# Shaping a minibinder for an antibiotic biosynthesis monooxygenase

The binder covers a mostly helical surface of an antibiotic biosynthesis monooxygenase from Actinomycetota, where small and nonpolar residues lie among charged side chains.

Target sequence: MVGVLARFEFIAGHEEEISRFFAEGRAIVEGQPVSTGWYAARLGPTTYAAFAVFATEADRDGLLAAGGPVLSKTYGHLFAVPPTFDKADIVEHRTPAPVE

Starting binder, 94 residues: SPNYSPGVLQGVERQFGDSERLREELRDLIEAAQREGANVNVILNLLLMLFHRVKIGSSPEEIRDLLEDAAEANGFSEDIVERILEIVERFARQ

The two are predicted to dock like this:
Amino acid sequence: MVGVLARFEFIAGHEEEISRFFAEGRAIVEGQPVSTGWYAARLGPTTYAAFAVFATEADRDGLLAAGGPVLSKTYGHLFAVPPTFDKADIVEHRTPAPVE
Amino acid sequence: SPNYSPGVLQGVERQFGDSERLREELRDLIEAAQREGANVNVILNLLLMLFHRVKIGSSPEEIRDLLEDAAEANGFSEDIVERILEIVERFARQ
């Protein structure tokens, strides 16, 4: 089980587009197996992070390579600085089963 | 290296509406990708992303433009691009 930590610094004043960016990120992850985890968090007014969990490196790397070009084309103008993506191994986890 | 996940494939089949026609088109796409050494998992994730873009109202021209940028970034041939576009336009726009 592997993950990625993404960090974003946005240009101020684009709250609706920032919301759409993360909503689209969620929608793409929802196409994955149920065991895939995803969290997006606001750390400050324009500072965000996301953490995603994948069954395999191939799943993570495939999503990142597809998502980068597509999201950058639509949303690249929102970033004050380029986003960072740190690949990780998951050393501990606890995710409750989804409630139906 | 590049493998494809049964889970991502199942995700594509679920989103696009599982059918024998879709499965045949996906099989042909995966086979074509494997012949040219293209990363199948990237292609499958791209299908999921483009499905979402169709559902929120992106035009065929916008879909092609996104797909061409992603294909350039990932080194996919025009054959792969046209196969992806055909699947998206035939099955996602229903």
């Amino acid at each position: 089980m592997v993950g990625v930590l993404a960090r974003f610094e946005f240009i101020a004043g684009h709250e609706e587009e920032i919301s759409r960016f993360f909503a689209e990120g969620r929608a793409i992850v929802e196409g994955q197996p149920v065991s895939t985890g995803w969290y997006a968090a606001r750390l400050g007014p324009t500072t965000y992070a996301a953490f995603a969990v994948f069954a395999t490196e191939a799943d993570r790397d495939g999503l990142l390579a597809a998502g980068g070009p597509v999201l950058s084309k639509t949303y690249g103008h929102l970033f004050a600085v380029p986003p960072t993506f740190d690949k990780a191994d998951i050393v501990e986890h606890r995710t409750p089963a989804p409630v139906e | 290296s590049p493998n494809y996940s049964p889970g991502v494939l199942q995700g594509v089949e679920r989103q696009f509406g599982d059918s024998e026609r879709l499965r045949e088109e996906l099989r042909d796409l995966i086979e074509a990708a494997q012949r040219e050494g293209a990363n199948v998992n990237v292609i499958l994730n791209l299908l999921l992303m483009l499905f979402h873009r169709v559902k929120i109202g992106s035009s065929p021209e916008e879909i092609r433009d996104l797909l061409e940028d992603a294909a350039e970034a990932n080194g996919f041939s025009e054959d792969i691009v046209e196969r992806i576009l055909e699947i998206v336009e035939r099955f996602a726009r229903q």

All structures here are modeled, so every effect on binding is a prediction, not a measurement. Each variant carries one or more swaps in the binder and is compared with the parent sequence, the best design up to that point.

## Variant 1

Q: What follows from N3D in a loop, with L66H and A73R in helix 4?

A: Computed binding drops sharply. In the parent sequence, N3 grazes target A58, L66 rests against target V70 and K73, and A73 meets target P69. The variant cannot be placed reliably, so its contacts are unknown. Polar replacements may suit the nonpolar contacts poorly.

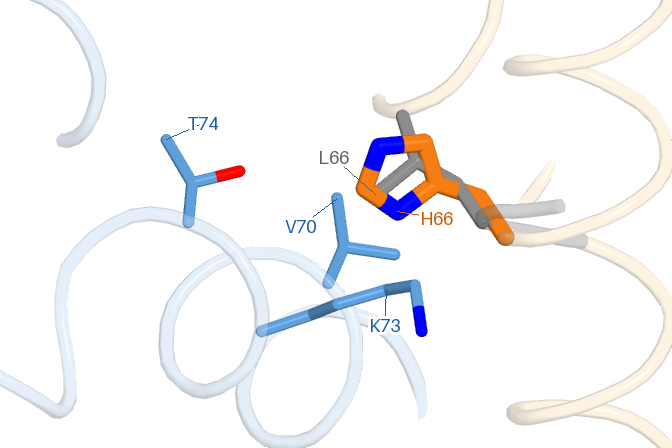
L66H beside target V70, K73 and T74, with the old side chain gray, the new one orange and target residues blue. Throughout, dashed lines are the polar contacts of just the one model drawn; the text counts only contacts that most of the models share.

## Variant 2

Q: How do G11S, M49F and A73E, in helices 1, 3 and 4, fare?

A: Together they are expected to hurt. S11 reaches target P33, F49 trades target L71 for L63, and E73 stays against target P69. A charge beside that proline ring may be costly, though the swaps are not separated here.

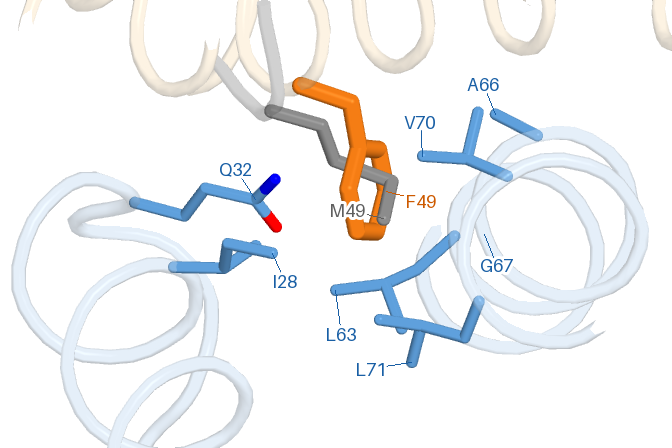
M49F among target I28, L63, A66, V70 and L71.

## Variant 3

Q: What about L46I in helix 3, with L66I and A73M in helix 4?

A: By the model, this variant is far less likely to bind. I46 settles against target A66, and I66 and M73 keep their predecessors' partners. However, binder V42, R53 and D69 lose packing against target A66, E24 and K73, respectively. Shape may matter even when nonpolar character is preserved.

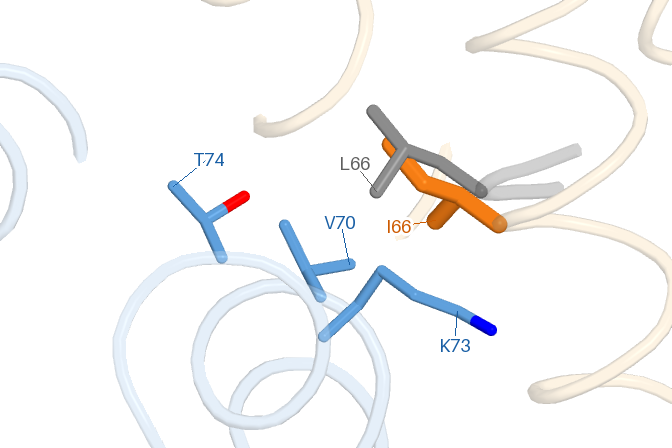
L66I near target V70, K73 and T74.

## Variant 4

Q: What does L85V in helix 5 do?

A: Computed binding is essentially unchanged. Neither side chain maintains contact with the target, which probably explains the tolerance.

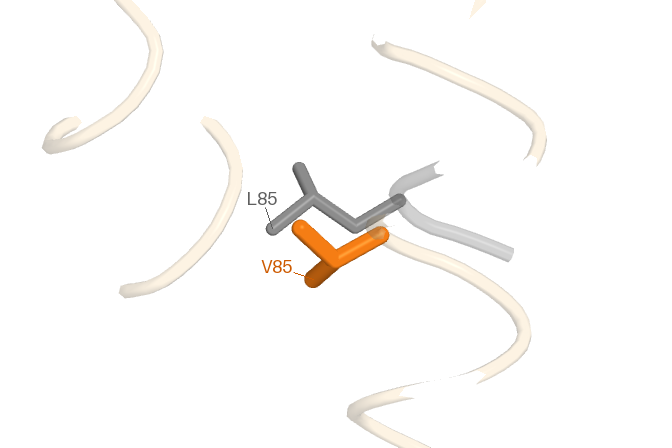
L85V, with no target residue near enough to draw.

## Variant 5

Q: How does M49F in helix 3 fare alone?

A: It is predicted to make little difference and is not kept. The ring occupies much the same nonpolar patch as methionine, gaining target L63 and releasing V70, while binder R53 loses its hydrogen bond to target T74. This suggests that variant 2's setback involves its other swaps.

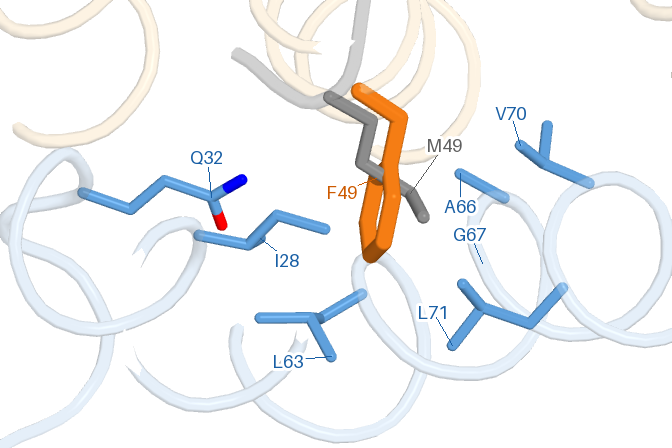
M49F with target I28, L63, A66, G67, V70 and L71.

## Variant 6

Q: What happens with L48F in helix 3, plus D65E and A73M in helix 4?

A: Computed binding goes down. F48 extends beyond target G31 to I28 and Q32, and M73 stays on target P69, but E65 loses the salt bridge that D65 makes with target K73. That loss, or the added bulk, may outweigh the new contacts.

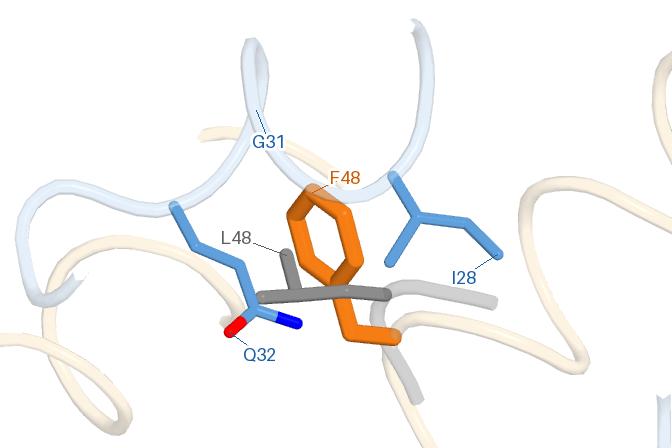
L48F beside target I28, G31 and Q32.

## Variant 7

Q: What is the effect of N45A in helix 3?

A: This swap is expected to hurt. Asparagine hydrogen-bonds to target Q32 and lies against G62 and L63, whereas alanine retains only L63. The amide seems useful for combining a polar contact with a close fit.

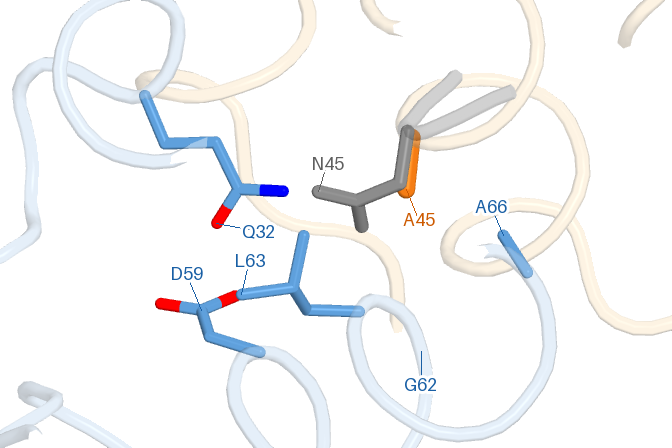
N45A near target Q32, G62 and L63.

## Variant 8

Q: How does the binder respond to E24R in helix 2, with H52V and R53K in helix 3?

A: Computed binding goes up, and this becomes the parent sequence. V52 keeps histidine's contacts with target E24 and A27 and adds I28, a plausible match for a compact nonpolar group. K53 preserves the salt bridge to target E24 and the hydrogen bond to T74. Binder position 24 has no lasting target contact either way.

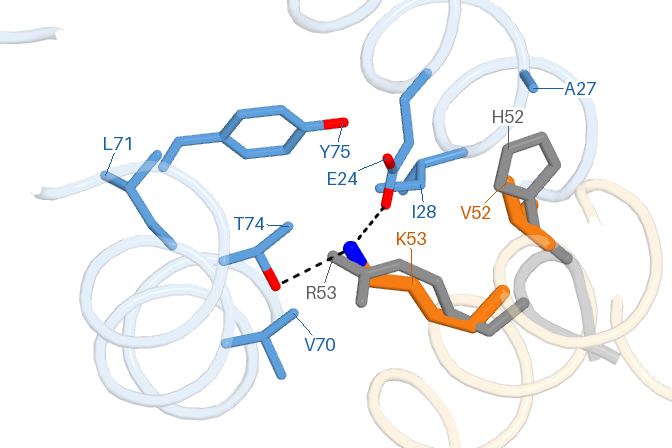
R53K and H52V with target E24, A27, I28 and T74.

## Variant 9

Q: What comes of N45Q, L46Y and L48N, all in helix 3?

A: They are expected to hurt badly. Q45 keeps asparagine's partners, Y46 adds target V70, and N48 gains a hydrogen bond to the backbone of target I28. Meanwhile, binder Q15, V42 and D69 lose packing, hinting that the new side chains unsettle the wider fit.

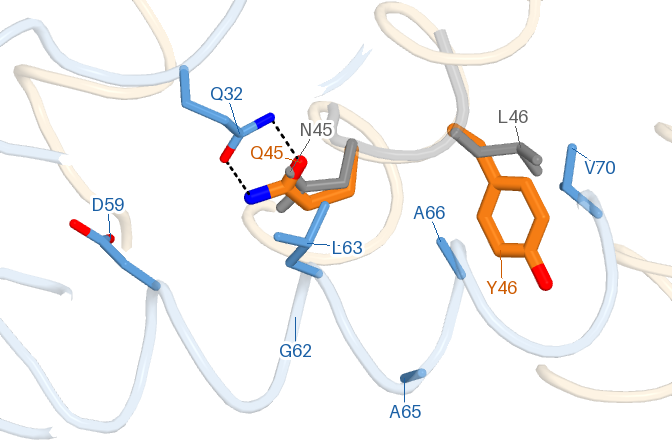
N45Q and L46Y near target Q32, L63, A66 and V70.

## Variant 10

Q: What about L48F and K53L in helix 3, with A70S in helix 4?

A: The model finds binding much less likely. In the parent sequence, these positions meet target G31, E24 and T74, and P69, respectively, but the variant has no dependable placement. Leucine cannot form lysine's salt bridge, which is one possible cause.

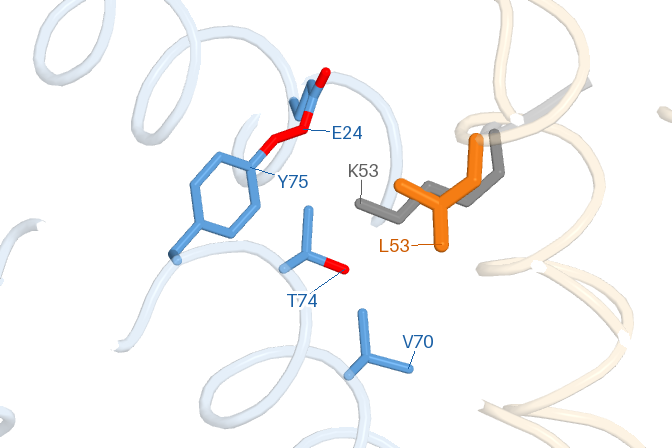
K53L beside target E24, V70, T74 and Y75.

## Variant 11

Q: How does N45G in helix 3 fare?

A: Computed binding falls steeply. Glycine gives up target Q32, G62 and L63 and only brushes A66. Binder R14 also loses its hydrogen bonds to the target backbone. Besides removing contacts, glycine's flexibility may destabilize the helix.

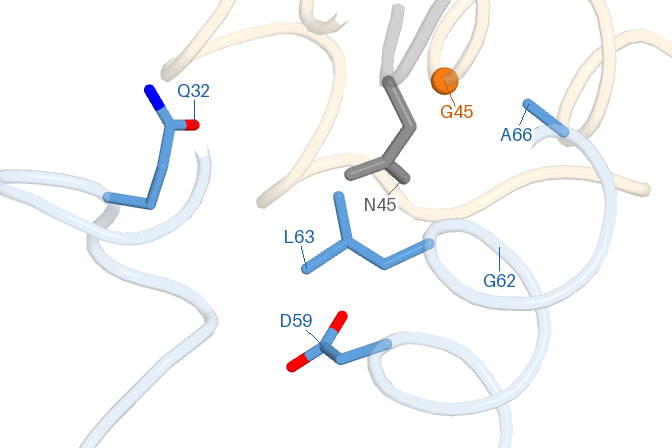
N45G with target Q32, G62, L63 and A66.

## Variant 12

Q: What happens when V52H returns histidine to helix 3?

A: Binding becomes far less likely, by the model. Valine sits snugly against target E24, A27 and I28, while histidine merely skims the first two. Binder V8 and R14 lose contacts too. This lone reversal supports valine as an important part of variant 8's gain.

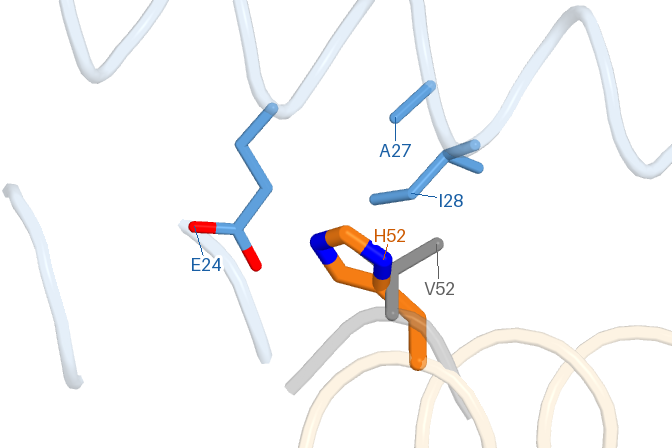
V52H near target E24, A27 and I28.

## Variant 13

Q: What does M49I in helix 3 do?

A: It is expected to help and joins the parent sequence. Isoleucine keeps target I28 and A66, gives up L63 and G67, and picks up V70. Its branched, less flexible side chain may fit this nonpolar patch at a lower cost in lost motion.

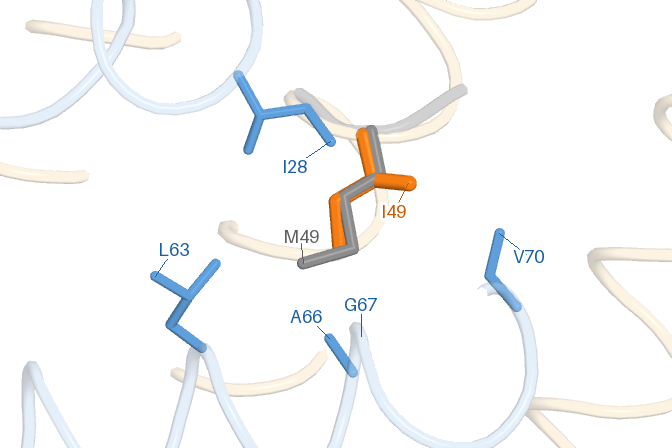
M49I among target I28, L63, A66, G67 and V70.

## Variant 14

Q: What follows from V8L, K53R and A71G, in helices 1, 3 and 4?

A: Computed binding rises, and all three swaps carry forward. L8 stays on target P33. R53 keeps the salt bridge to target E24 and now leans against T74 without hydrogen-bonding to it. Position 71 still has no stable target contact, while binder L66 gains target T74. No single swap can take the credit.

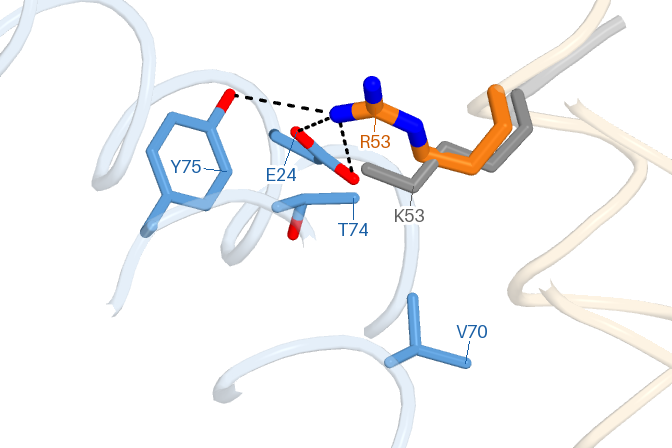
K53R beside target E24, V70, T74 and Y75.

## Variant 15

Q: How do L8E, I56L and A70D, in helices 1, 3 and 4, fare?

A: A large loss in binding is predicted. E8 leaves target P33 for V34 and lies near the negatively charged target D59. L56 rests more fully against target E24, and D70 presses a carboxylate against target A66 and P69. Both repulsion and charge on a nonpolar surface could contribute.

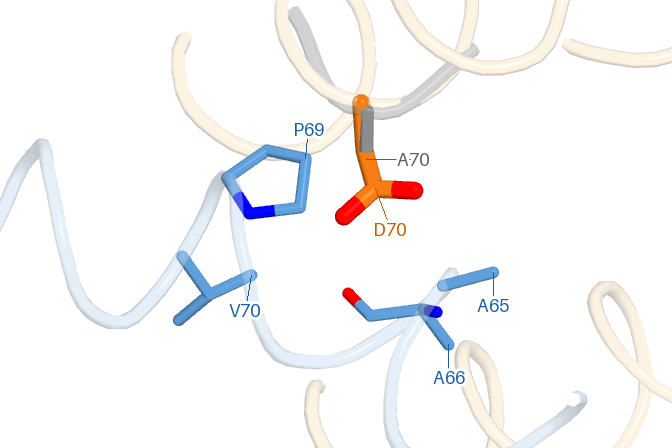
A70D near target A65, A66, P69 and V70.

## Variant 16

Q: What about E20R in helix 2, with N45S and I56V in helix 3?

A: Computed binding holds about level, so the parent sequence stays. S45 keeps target L63 but loses G62 and the hydrogen bond to Q32. V56 meets target E24, and position 20 remains off the interface. Binder L8, R14 and L48 gain contacts with target Q32, perhaps compensating.

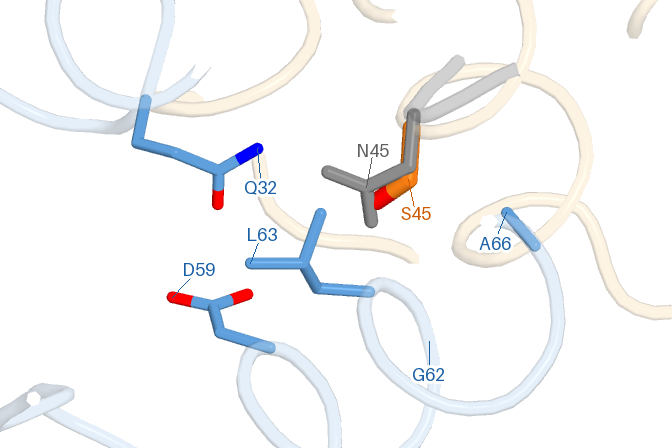
N45S with target Q32, G62 and L63.

## Variant 17

Q: What is the effect of N41Q in helix 3?

A: The variant is about as likely to bind, by the model, and is not adopted. Asparagine only grazes the target, whereas the longer glutamine touches target A58 and hydrogen-bonds to D59. The contacts do not explain why no gain follows.

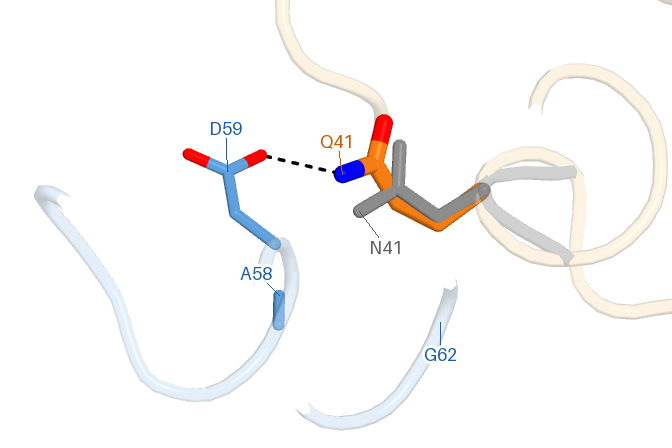
N41Q beside target A58, D59 and G62.

## Variant 18

Q: What comes of V52A in helix 3?

A: Computed binding goes down. Alanine scarcely reaches target E24, A27 and I28, all of which valine covers, and helix 4 loses some packing. A methyl group appears too small for this site.

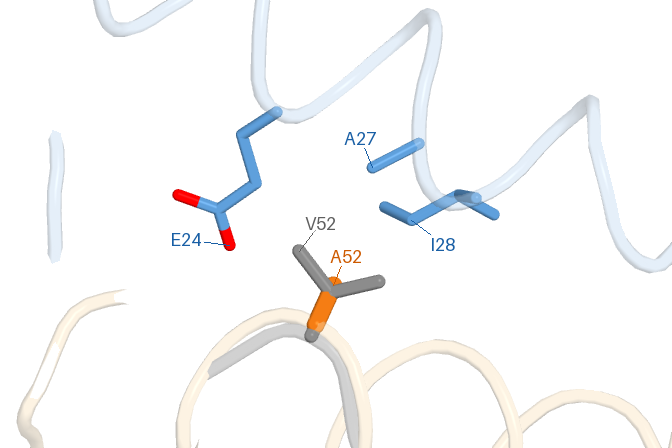
V52A near target E24, A27 and I28.

## The resulting design

Variant 14 is the best overall and is predicted to be far more likely to bind than the start. It carries V8L, E24R, M49I, H52V and A71G, with position 53 back to arginine.

Final sequence: SPNYSPGLLQGVERQFGDSERLRRELRDLIEAAQREGANVNVILNLLLILFVRVKIGSSPEEIRDLLEDAGEANGFSEDIVERILEIVERFARQ

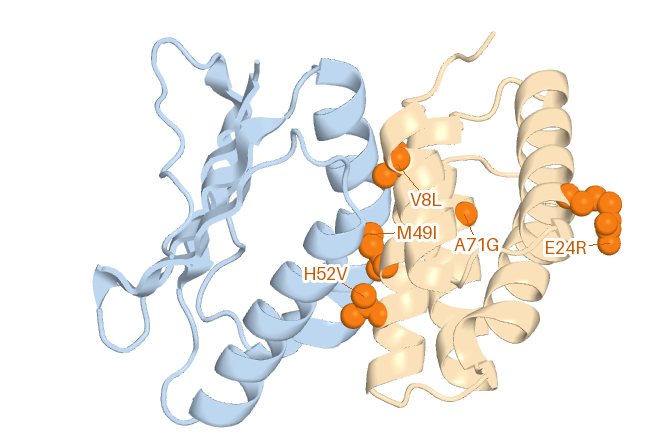
The final complex, with the target pale blue, the binder pale orange and side chains that differ from the start as orange spheres.

## What this target wants

The predictions favor an interface centered on binder helix 3. Branched nonpolar side chains do best at two sites: isoleucine at 49, against target I28, A66 and V70, and valine at 52, against target E24, A27 and I28. Asparagine suits position 45, opposite target Q32, although serine is tolerated in one combination. Arginine or lysine at 53 pairs with target E24.

Around this center, the favored design keeps binder L8 on target P33, L66 on target V70, A70 and A73 on target P69, and D69 paired with target K73.

The predictions argue against alanine or glycine at binder position 45, and histidine or alanine at 52. Less certainly, since these swaps come in groups, they disfavor acids at 8 and 70, larger residues at 73, and losing the positive charge at 53. An added contact does not by itself raise computed binding.